Side-chain changes in a minibinder against subtilisin inhibitor-like protein 7

The target is subtilisin inhibitor-like protein 7 from Streptomyces ambofaciens.

Target sequence: SLHAPSALVLTVGHGESAATAVPLRAVTLTCAPTASGTHPATVSACAELRGAGGDFDALAADAGVMCTREYAPVVVTVDGVWQGRRLSYERTFANECVKNAGSSSVFTF

Starting binder sequence: QDYAKELEEFYEENKDKISDEMKEVYRVLHEKFVEKLRENERLYEEYKRRPGESPEAARMYDLTKRLVIAYSQIGKQALDMFKELVAYELASQ

Predicted starting complex, target first:
Amino acid sequence: SLHAPSALVLTVGHGESAATAVPLRAVTLTCAPTASGTHPATVSACAELRGAGGDFDALAADAGVMCTREYAPVVVTVDGVWQGRRLSYERTFANECVKNAGSSSVFTF
Amino acid sequence: QDYAKELEEFYEENKDKISDEMKEVYRVLHEKFVEKLRENERLYEEYKRRPGESPEAARMYDLTKRLVIAYSQIGKQALDMFKELVAYELASQ
């Protein structure tokens, strides 16, 4: 039998929204049937997402990370399919440190 | 390499074989990345003809050049991801 696919493209850019941002980097993340893609930590990112049921807002922030309050916004976008269903997601962080602290690994790319 | 063109060609070759949901995935990728690439390519060519006309024109030339490069790189990732999704869907038929 076939698995429900989970394959995403994630981007990060400088700006307050995806519509106006200057893109910086993009990666792919595939989580079904196996973890793969160009994301730097595919195995842990996939595990994190499965634990959150594919809800990017439910990812556990890294509470031990201390970041400056400098406002240099970055926006993350996610597009693709999660467990057979289309997904589009956008989240803006106050700066890159806050982005990287927003989850254990998913946002760190 | 023209990953946006490859994405469009791949979609045209497969569109009659894939679900409406997969077509919507393509539409979102195309809107977010390919259309942005092409808009900035047009703007880059326009500003390229008038270097030094004003500080704003110089800034827009540099910005649109960087956006073309960035969206081209995103196009590769989008193409690779979409190909994988289509392969899964076709194998499931």
């Amino acid at each position: 039998s076939l698995h429900a696919p989970s394959a995403l493209v994630l981007t990060v850019g400088h700006g307050e929204s995806a519509a106006t941002a200057v893109p910086l980097r993009a990666v792919t993340l595939t989580c079904a049937p196996t973890a793969s893609g160009t994301h730097p930590a595919t195995v842990s990112a996939c595990a994190e997402l499965r634990g959150a049921g594919g809800d990017f807002d439910a990812l556990a922030a890294d509470a031990g990370v201390m970041c400056t309050r400098e406002y240099a916004p970055v926006v993350v976008t996610v597009d693709g399919v999660w467990q057979g269903r289309r997904l589009s997601y956008e989240r803006t962080f106050a700066n890159e440190c806050v982005k990287n602290a927003g989850s254990s690994s998913v946002f760190t790319f | 390499q023209d990953y946006a063109k490859e994405l469009e060609e791949f979609y045209e070759e497969n569109k009659d074989k894939i679900s409406d949901e997969m077509k919507e995935v393509y539409r979102v990728l195309h809107e977010k990345f390919v259309e942005k690439l092409r808009e900035n390519e047009r703007l880059y060519e326009e500003y390229k003809r008038r270097p030094g006309e004003s500080p704003e024109a110089a800034r827009m030339y540099d910005l649109t050049k960087r956006l073309v490069i960035a969206y081209s790189q995103i196009g590769k990732q989008a193409l690779d991801m979409f190909k994988e999704l289509v392969a899964y869907e076709l194998a499931s038929q």

Every structure and binding outcome here is computed, and nothing has been measured.

Predicted affinity following the binder substitution L63W turns out about unchanged. Leucine and tryptophan at this helix 3 position both only graze target Val22, so the larger ring finds little to cover. The starting design remains the current lead.

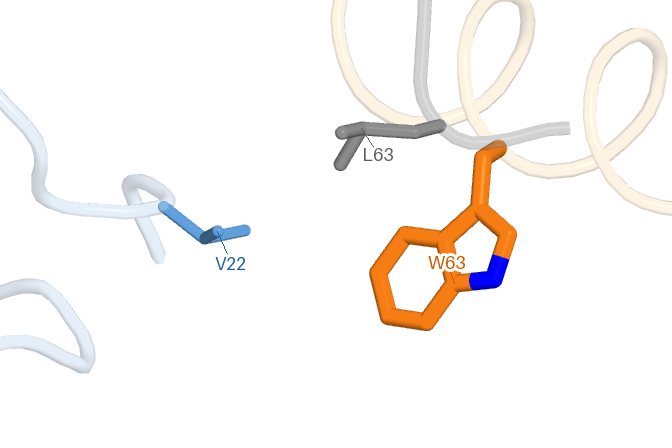
L63W beside target Val22, with the old side chain gray, the new one orange and the target blue. The close-ups each come from a single predicted structure, whose polar contacts are dashed; the text goes by what most predictions agree on, which may be fewer bonds.

Modelling S92A suggests similar binding. Ser92, at the end of binder helix 3, touches target Leu2, while alanine has no lasting partner. Elsewhere, binder Glu21 gains a salt bridge to target Arg85. The substitution is not kept.

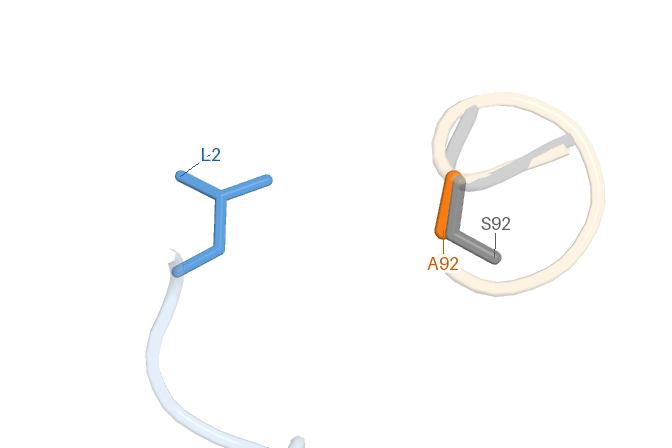
S92A beside target Leu2.

The predicted effect of E24Y/A78I/L85E/Y88V is far weaker binding, with no reliable placement on the target. Binder Leu85 had rested against target Pro5, Ala7 and Val81, a nonpolar patch where burying glutamate would probably be costly. Any of the four substitutions could contribute, however, and all are dropped.

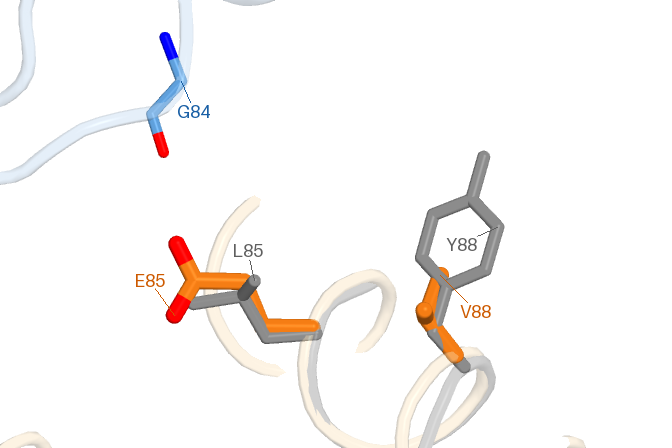
Y88V and L85E near target Gly84, with the old binder laid onto the new pose.

E6M is predicted to preserve affinity relative to the current lead. Neither glutamate nor methionine at this helix 1 position engages the target consistently, and the binder keeps Glu6.

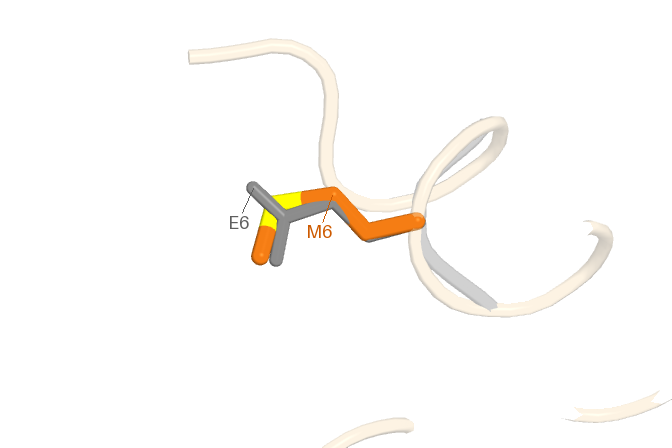
E6M, with no target residue close enough to draw.

With E21D, modelled binding holds steady. Glu21 on binder helix 2 lies against target Arg85 and Arg86 and hydrogen-bonds to the Arg86 backbone. The shorter aspartate loses these contacts and the binder docks differently, so they may be replaceable. The current lead stays.

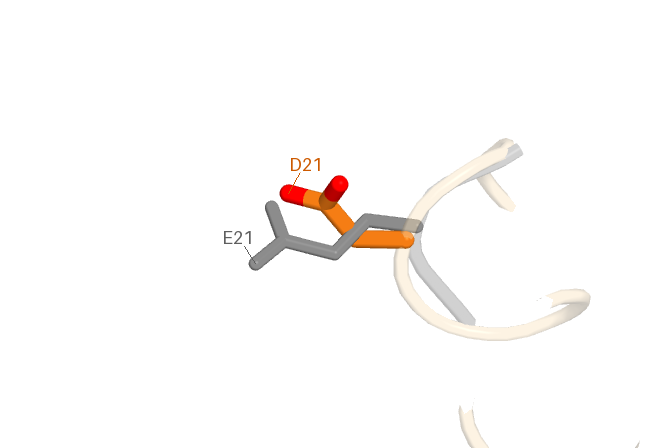
E21D, with the old binder laid onto the new pose and no target residue close enough to draw.

M81W against the current lead gives a large predicted advantage to the lead, which is retained. Met81 on binder helix 3 nestles against target Ala7, Leu8, Val9 and Gly80. Tryptophan trades target Gly80 for Thr28 and a hydrogen bond to Thr30, while the pose shifts and binder Glu21 leaves target Arg85 and Arg86. The rigid ring may be too bulky against these strands.

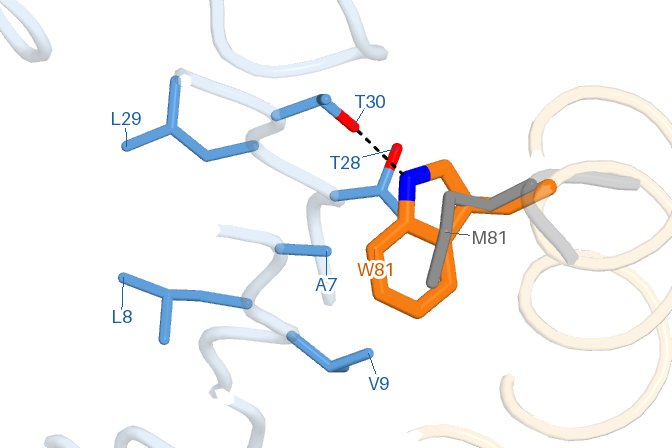
M81W near target Ala7 to Val9 and Thr28 to Thr30, with the old binder laid onto the new pose.

Computed affinity following M22F turns out higher. Met22 on binder helix 2 had no consistent target partner, whereas phenylalanine reaches target Val81, and binder Val25 now meets target Gly80. Covering more nonpolar surface may be what helps in this background. The variant becomes the current lead.

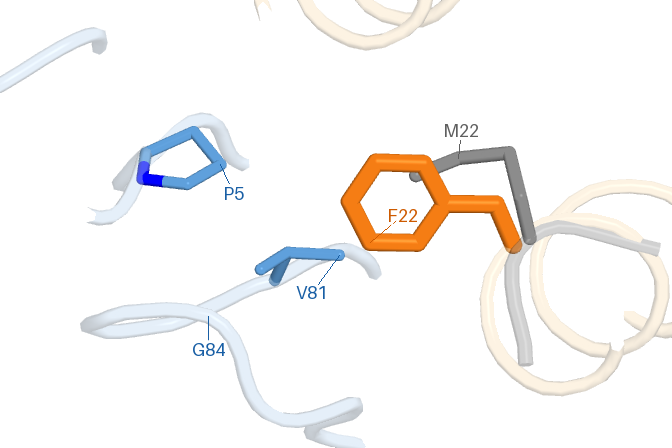
M22F near target Pro5, Val81 and Gly84.

Modelling F22T/E35D/L67G/G75I suggests slightly better binding. Binder Thr22 gives up target Val81, binder Gly67 gives up target Val22, and the other two positions have no lasting target contact before or after. Binder Ile74 also loses target Thr11. The contacts do not explain the gain, but all four substitutions are carried forward.

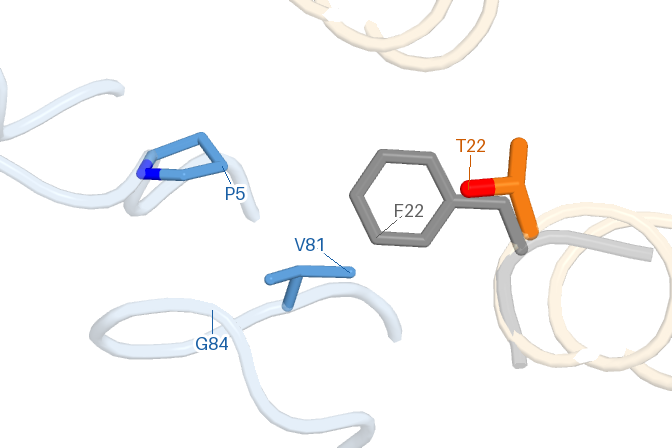
F22T near target Pro5, Val81 and Gly84.

The effect of Y71L on predicted binding is negligible. Leucine rests on target Pro23 as tyrosine did, suggesting that this helix 3 contact does not require an aromatic ring. The current lead keeps Tyr71.

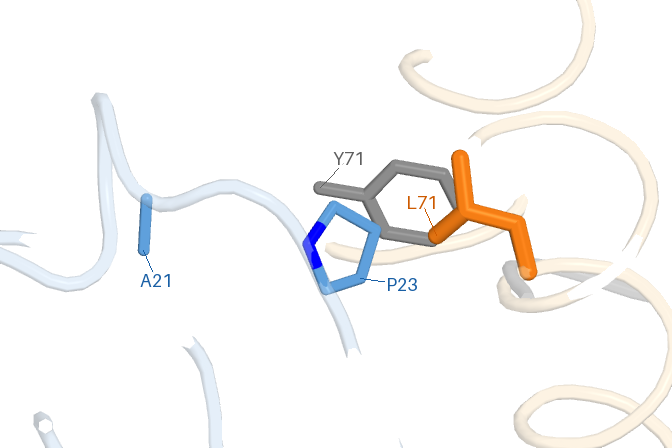
Y71L beside target Ala21 and Pro23.

E84S is expected to preserve affinity. Glu84 on binder helix 3 hydrogen-bonds to target Thr30, which the short serine hardly reaches. New contacts from binder Tyr88 and Ser92 to the target's N-terminal residues may compensate. The substitution is set aside.

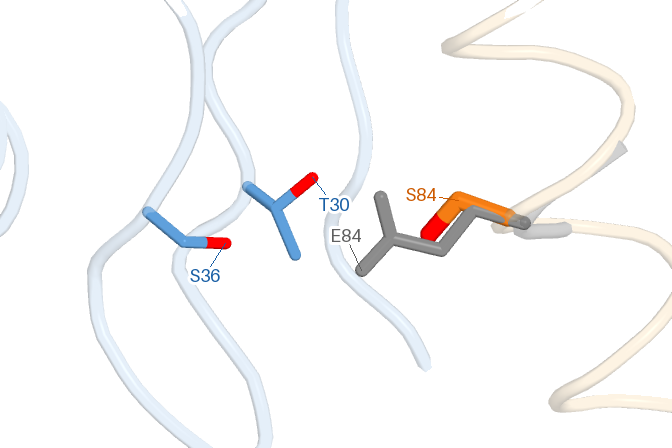
E84S near target Thr30 and Ser36.

With M81V, predicted binding stays level. Valine keeps target Ala7, Leu8 and Val9 and exchanges Gly80 for Thr28, so a compact hydrophobic side chain seems sufficient where tryptophan fared poorly. The current lead retains Met81.

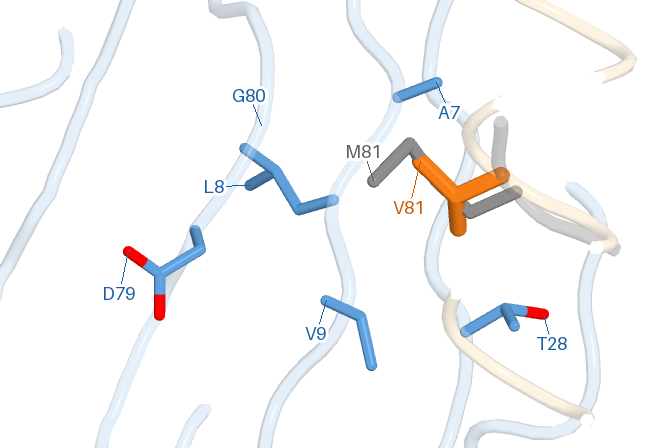
M81V near target Ala7, Leu8, Val9, Thr28, Asp79 and Gly80.

E21K/Y71M/I74M/E84L against the current lead strongly favors the lead in predicted binding. Binder Met71 keeps target Pro23, and binder Met74 extends from target Ala26 to Thr11, Pro23 and Arg25. However, binder Leu84 cannot keep the hydrogen bond to target Thr30, and binder Lys21 brings positive charge beside target Arg85 and Arg86. Repulsion is plausible, though no cause is isolated, and the set is discarded.

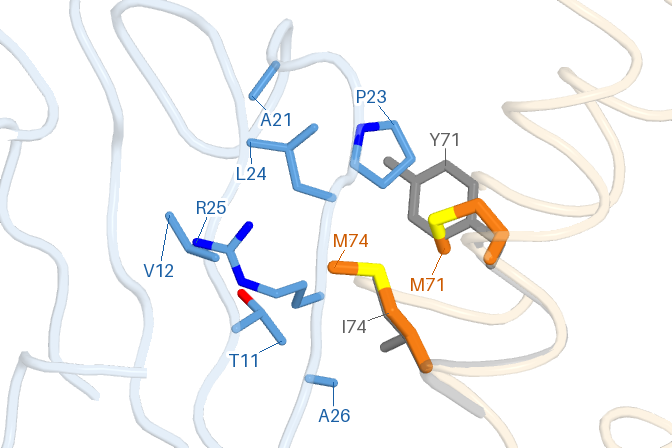
I74M and Y71M near target Thr11, Pro23, Arg25 and Ala26.

Predicted affinity following K17E/F33H/G67L/M81L turns out far lower. The more polar binder His33 only brushes target Thr11, which phenylalanine had covered. Binder Leu81 loses target Val9 and Gly80 while gaining Thr28. Binder Leu67 reaches target Val22 and Pro23, and binder position 17 stays off the interface. Looser packing on the strands may matter, but the effects cannot be separated. None is kept.

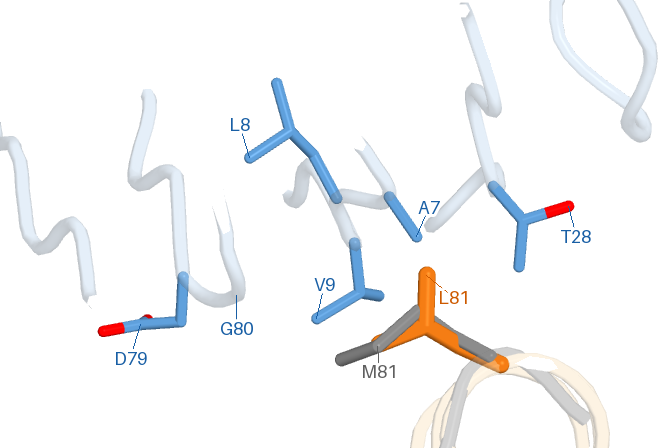
M81L near target Ala7, Leu8, Val9, Thr28, Asp79 and Gly80.

Modelling V25L/K36M/G67L/Q77T suggests poorer binding. Hydrogen bonds disappear between binder Lys36 and the target Ala19 backbone, and between binder Gln77 and target Thr38; methionine lacks a side-chain donor, and threonine has less reach. Binder Leu25, Leu67 and Thr77 pick up target Asp79, Val22 and Val9, respectively. The polar losses may outweigh this packing, though neither is tested alone. The current lead stands.

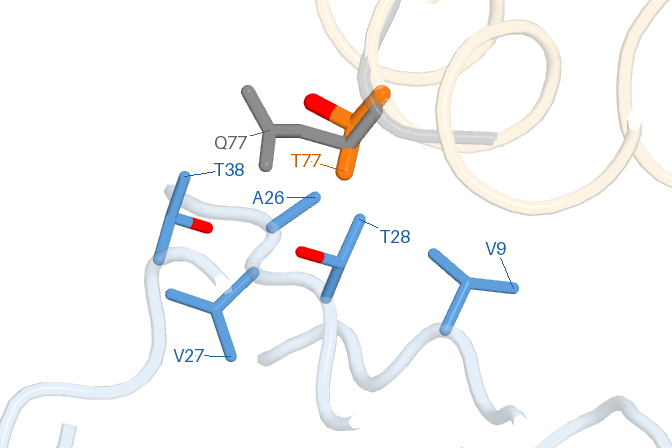
Q77T near target Val9, Ala26, Val27, Thr28 and Thr38.

The predicted effect of Y88A is stronger binding. Tyr88 on binder helix 3 had touched target Pro5 and hydrogen-bonded to the target His3 backbone, while alanine merely skims target Pro33. The pose shifts: binder Glu21 moves from target Arg85 and Arg86 to Pro5 and Gly84, and binder Glu24 meets target Val81. Removing the ring may let the helices settle more favorably. This variant becomes the current lead.

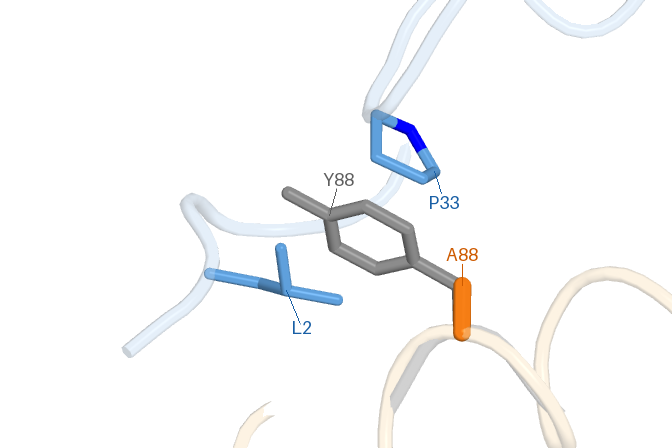
Y88A near target Leu2 and Pro33, with the old binder laid onto the new pose.

V28E/I74D/A88Y/S92F is predicted to reduce affinity greatly. Binder Val28 had fitted against target Asp79, Gly80 and Arg86, and glutamate now puts a like charge beside that aspartate. Binder Asp74 abandons the nonpolar target Pro23 and Ala26 for Thr38. Binder Tyr88 returns to target His3, Ala4 and Pro5, binder Phe92 finds no stable partner, and the pose shifts. Misplaced charge and the restored ring could both contribute. The set is dropped.

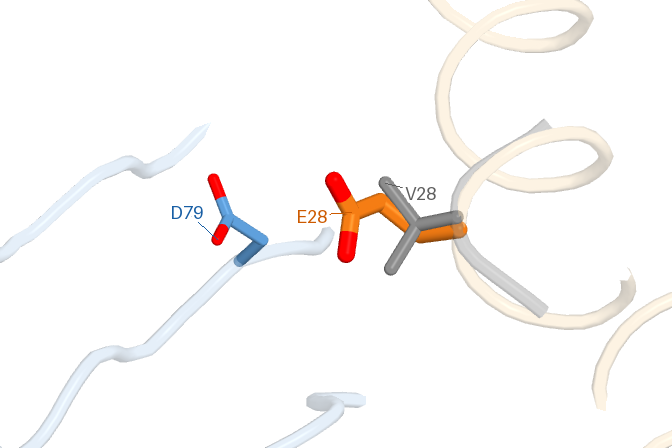
V28E beside target Asp79, with the old binder laid onto the new pose.

With T22Y, computed binding holds steady. Threonine scarcely reaches target Pro5, whereas tyrosine rests on it and hydrogen-bonds to the target His3 backbone. Binder Ala70 loses target Pro23, possibly offsetting these gains. The current lead is unchanged.

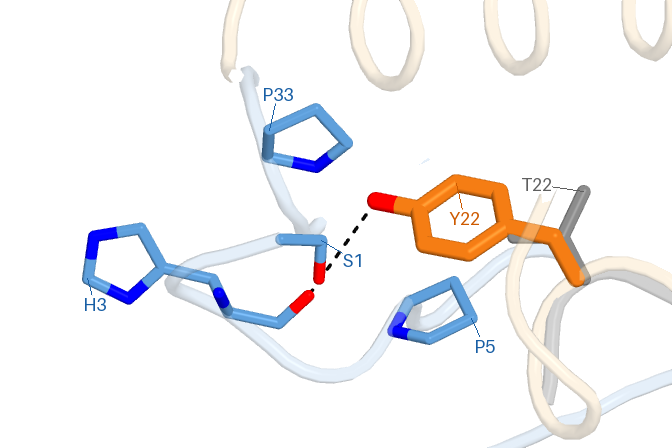
T22Y near target Ser1, His3, Pro5 and Pro33.

T22M against the current lead is a tie in predicted binding. Methionine makes fuller contact with target Pro5, but binder Ala70 and Met81 lose target Pro23 and Leu8, respectively. The binder keeps Thr22.

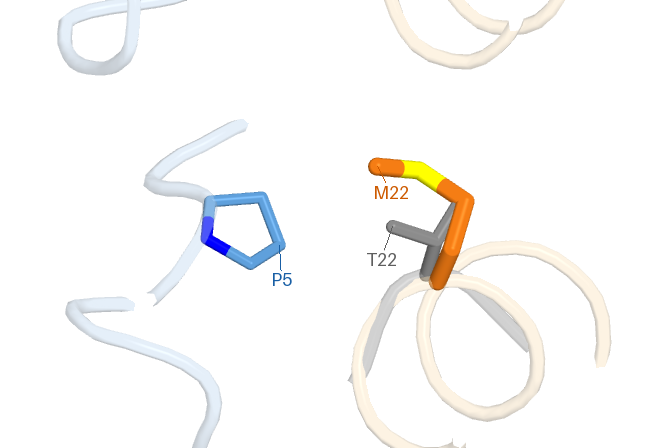
T22M beside target Pro5.

The best design overall comes from the Y88A trial. It carries M22T/E35D/L67G/G75I/Y88A and is predicted to bind far better than the starting design, with a confidently modelled interface.

Final binder sequence: QDYAKELEEFYEENKDKISDETKEVYRVLHEKFVDKLRENERLYEEYKRRPGESPEAARMYDLTKRGVIAYSQIIKQALDMFKELVAAELASQ

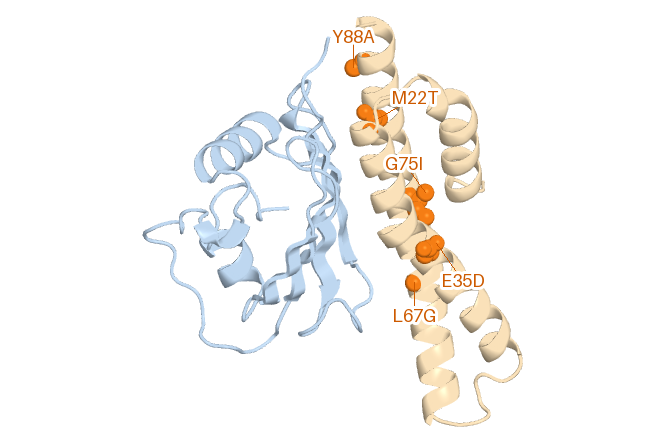
The final complex, with the target pale blue, the binder pale orange and side chains that differ from the start as orange spheres.

The predictions favor a binder that lays a mostly nonpolar face of helices 2 and 3 across the target's strands and neighboring loops. On helix 3, binder Ala70, Tyr71 and Ile74 cover target Pro23, binder Met81 meets target Ala7, Leu8 and Thr28, and binder Leu85 adds to the cover of target Ala7. Leucine also serves at binder position 71, as does valine at 81. On helix 2, binder Val25 meets target Pro5 and Val81, binder Val28 sits by target Gly80, and binder Phe33 meets target Val9.

Polar partners complete the favored model. Binder Glu24 and Glu31 pair with target Arg86, binder Lys32 pairs with target Asp79, and binder Gln77 hydrogen-bonds to target Thr38 and the Ala26 backbone.

Within the binder, the predictions prefer alanine to tyrosine at 88, accept varied side chains at 22, and disfavor tryptophan at 81. Less certainly, because these came in groups, they argue against acids at 28, 74 and 85, lysine at 21, histidine at 33 together with leucine at 81, and shortening Gln77. Extra contacts alone often bring no predicted gain, so each substitution is best judged by how the whole binder settles.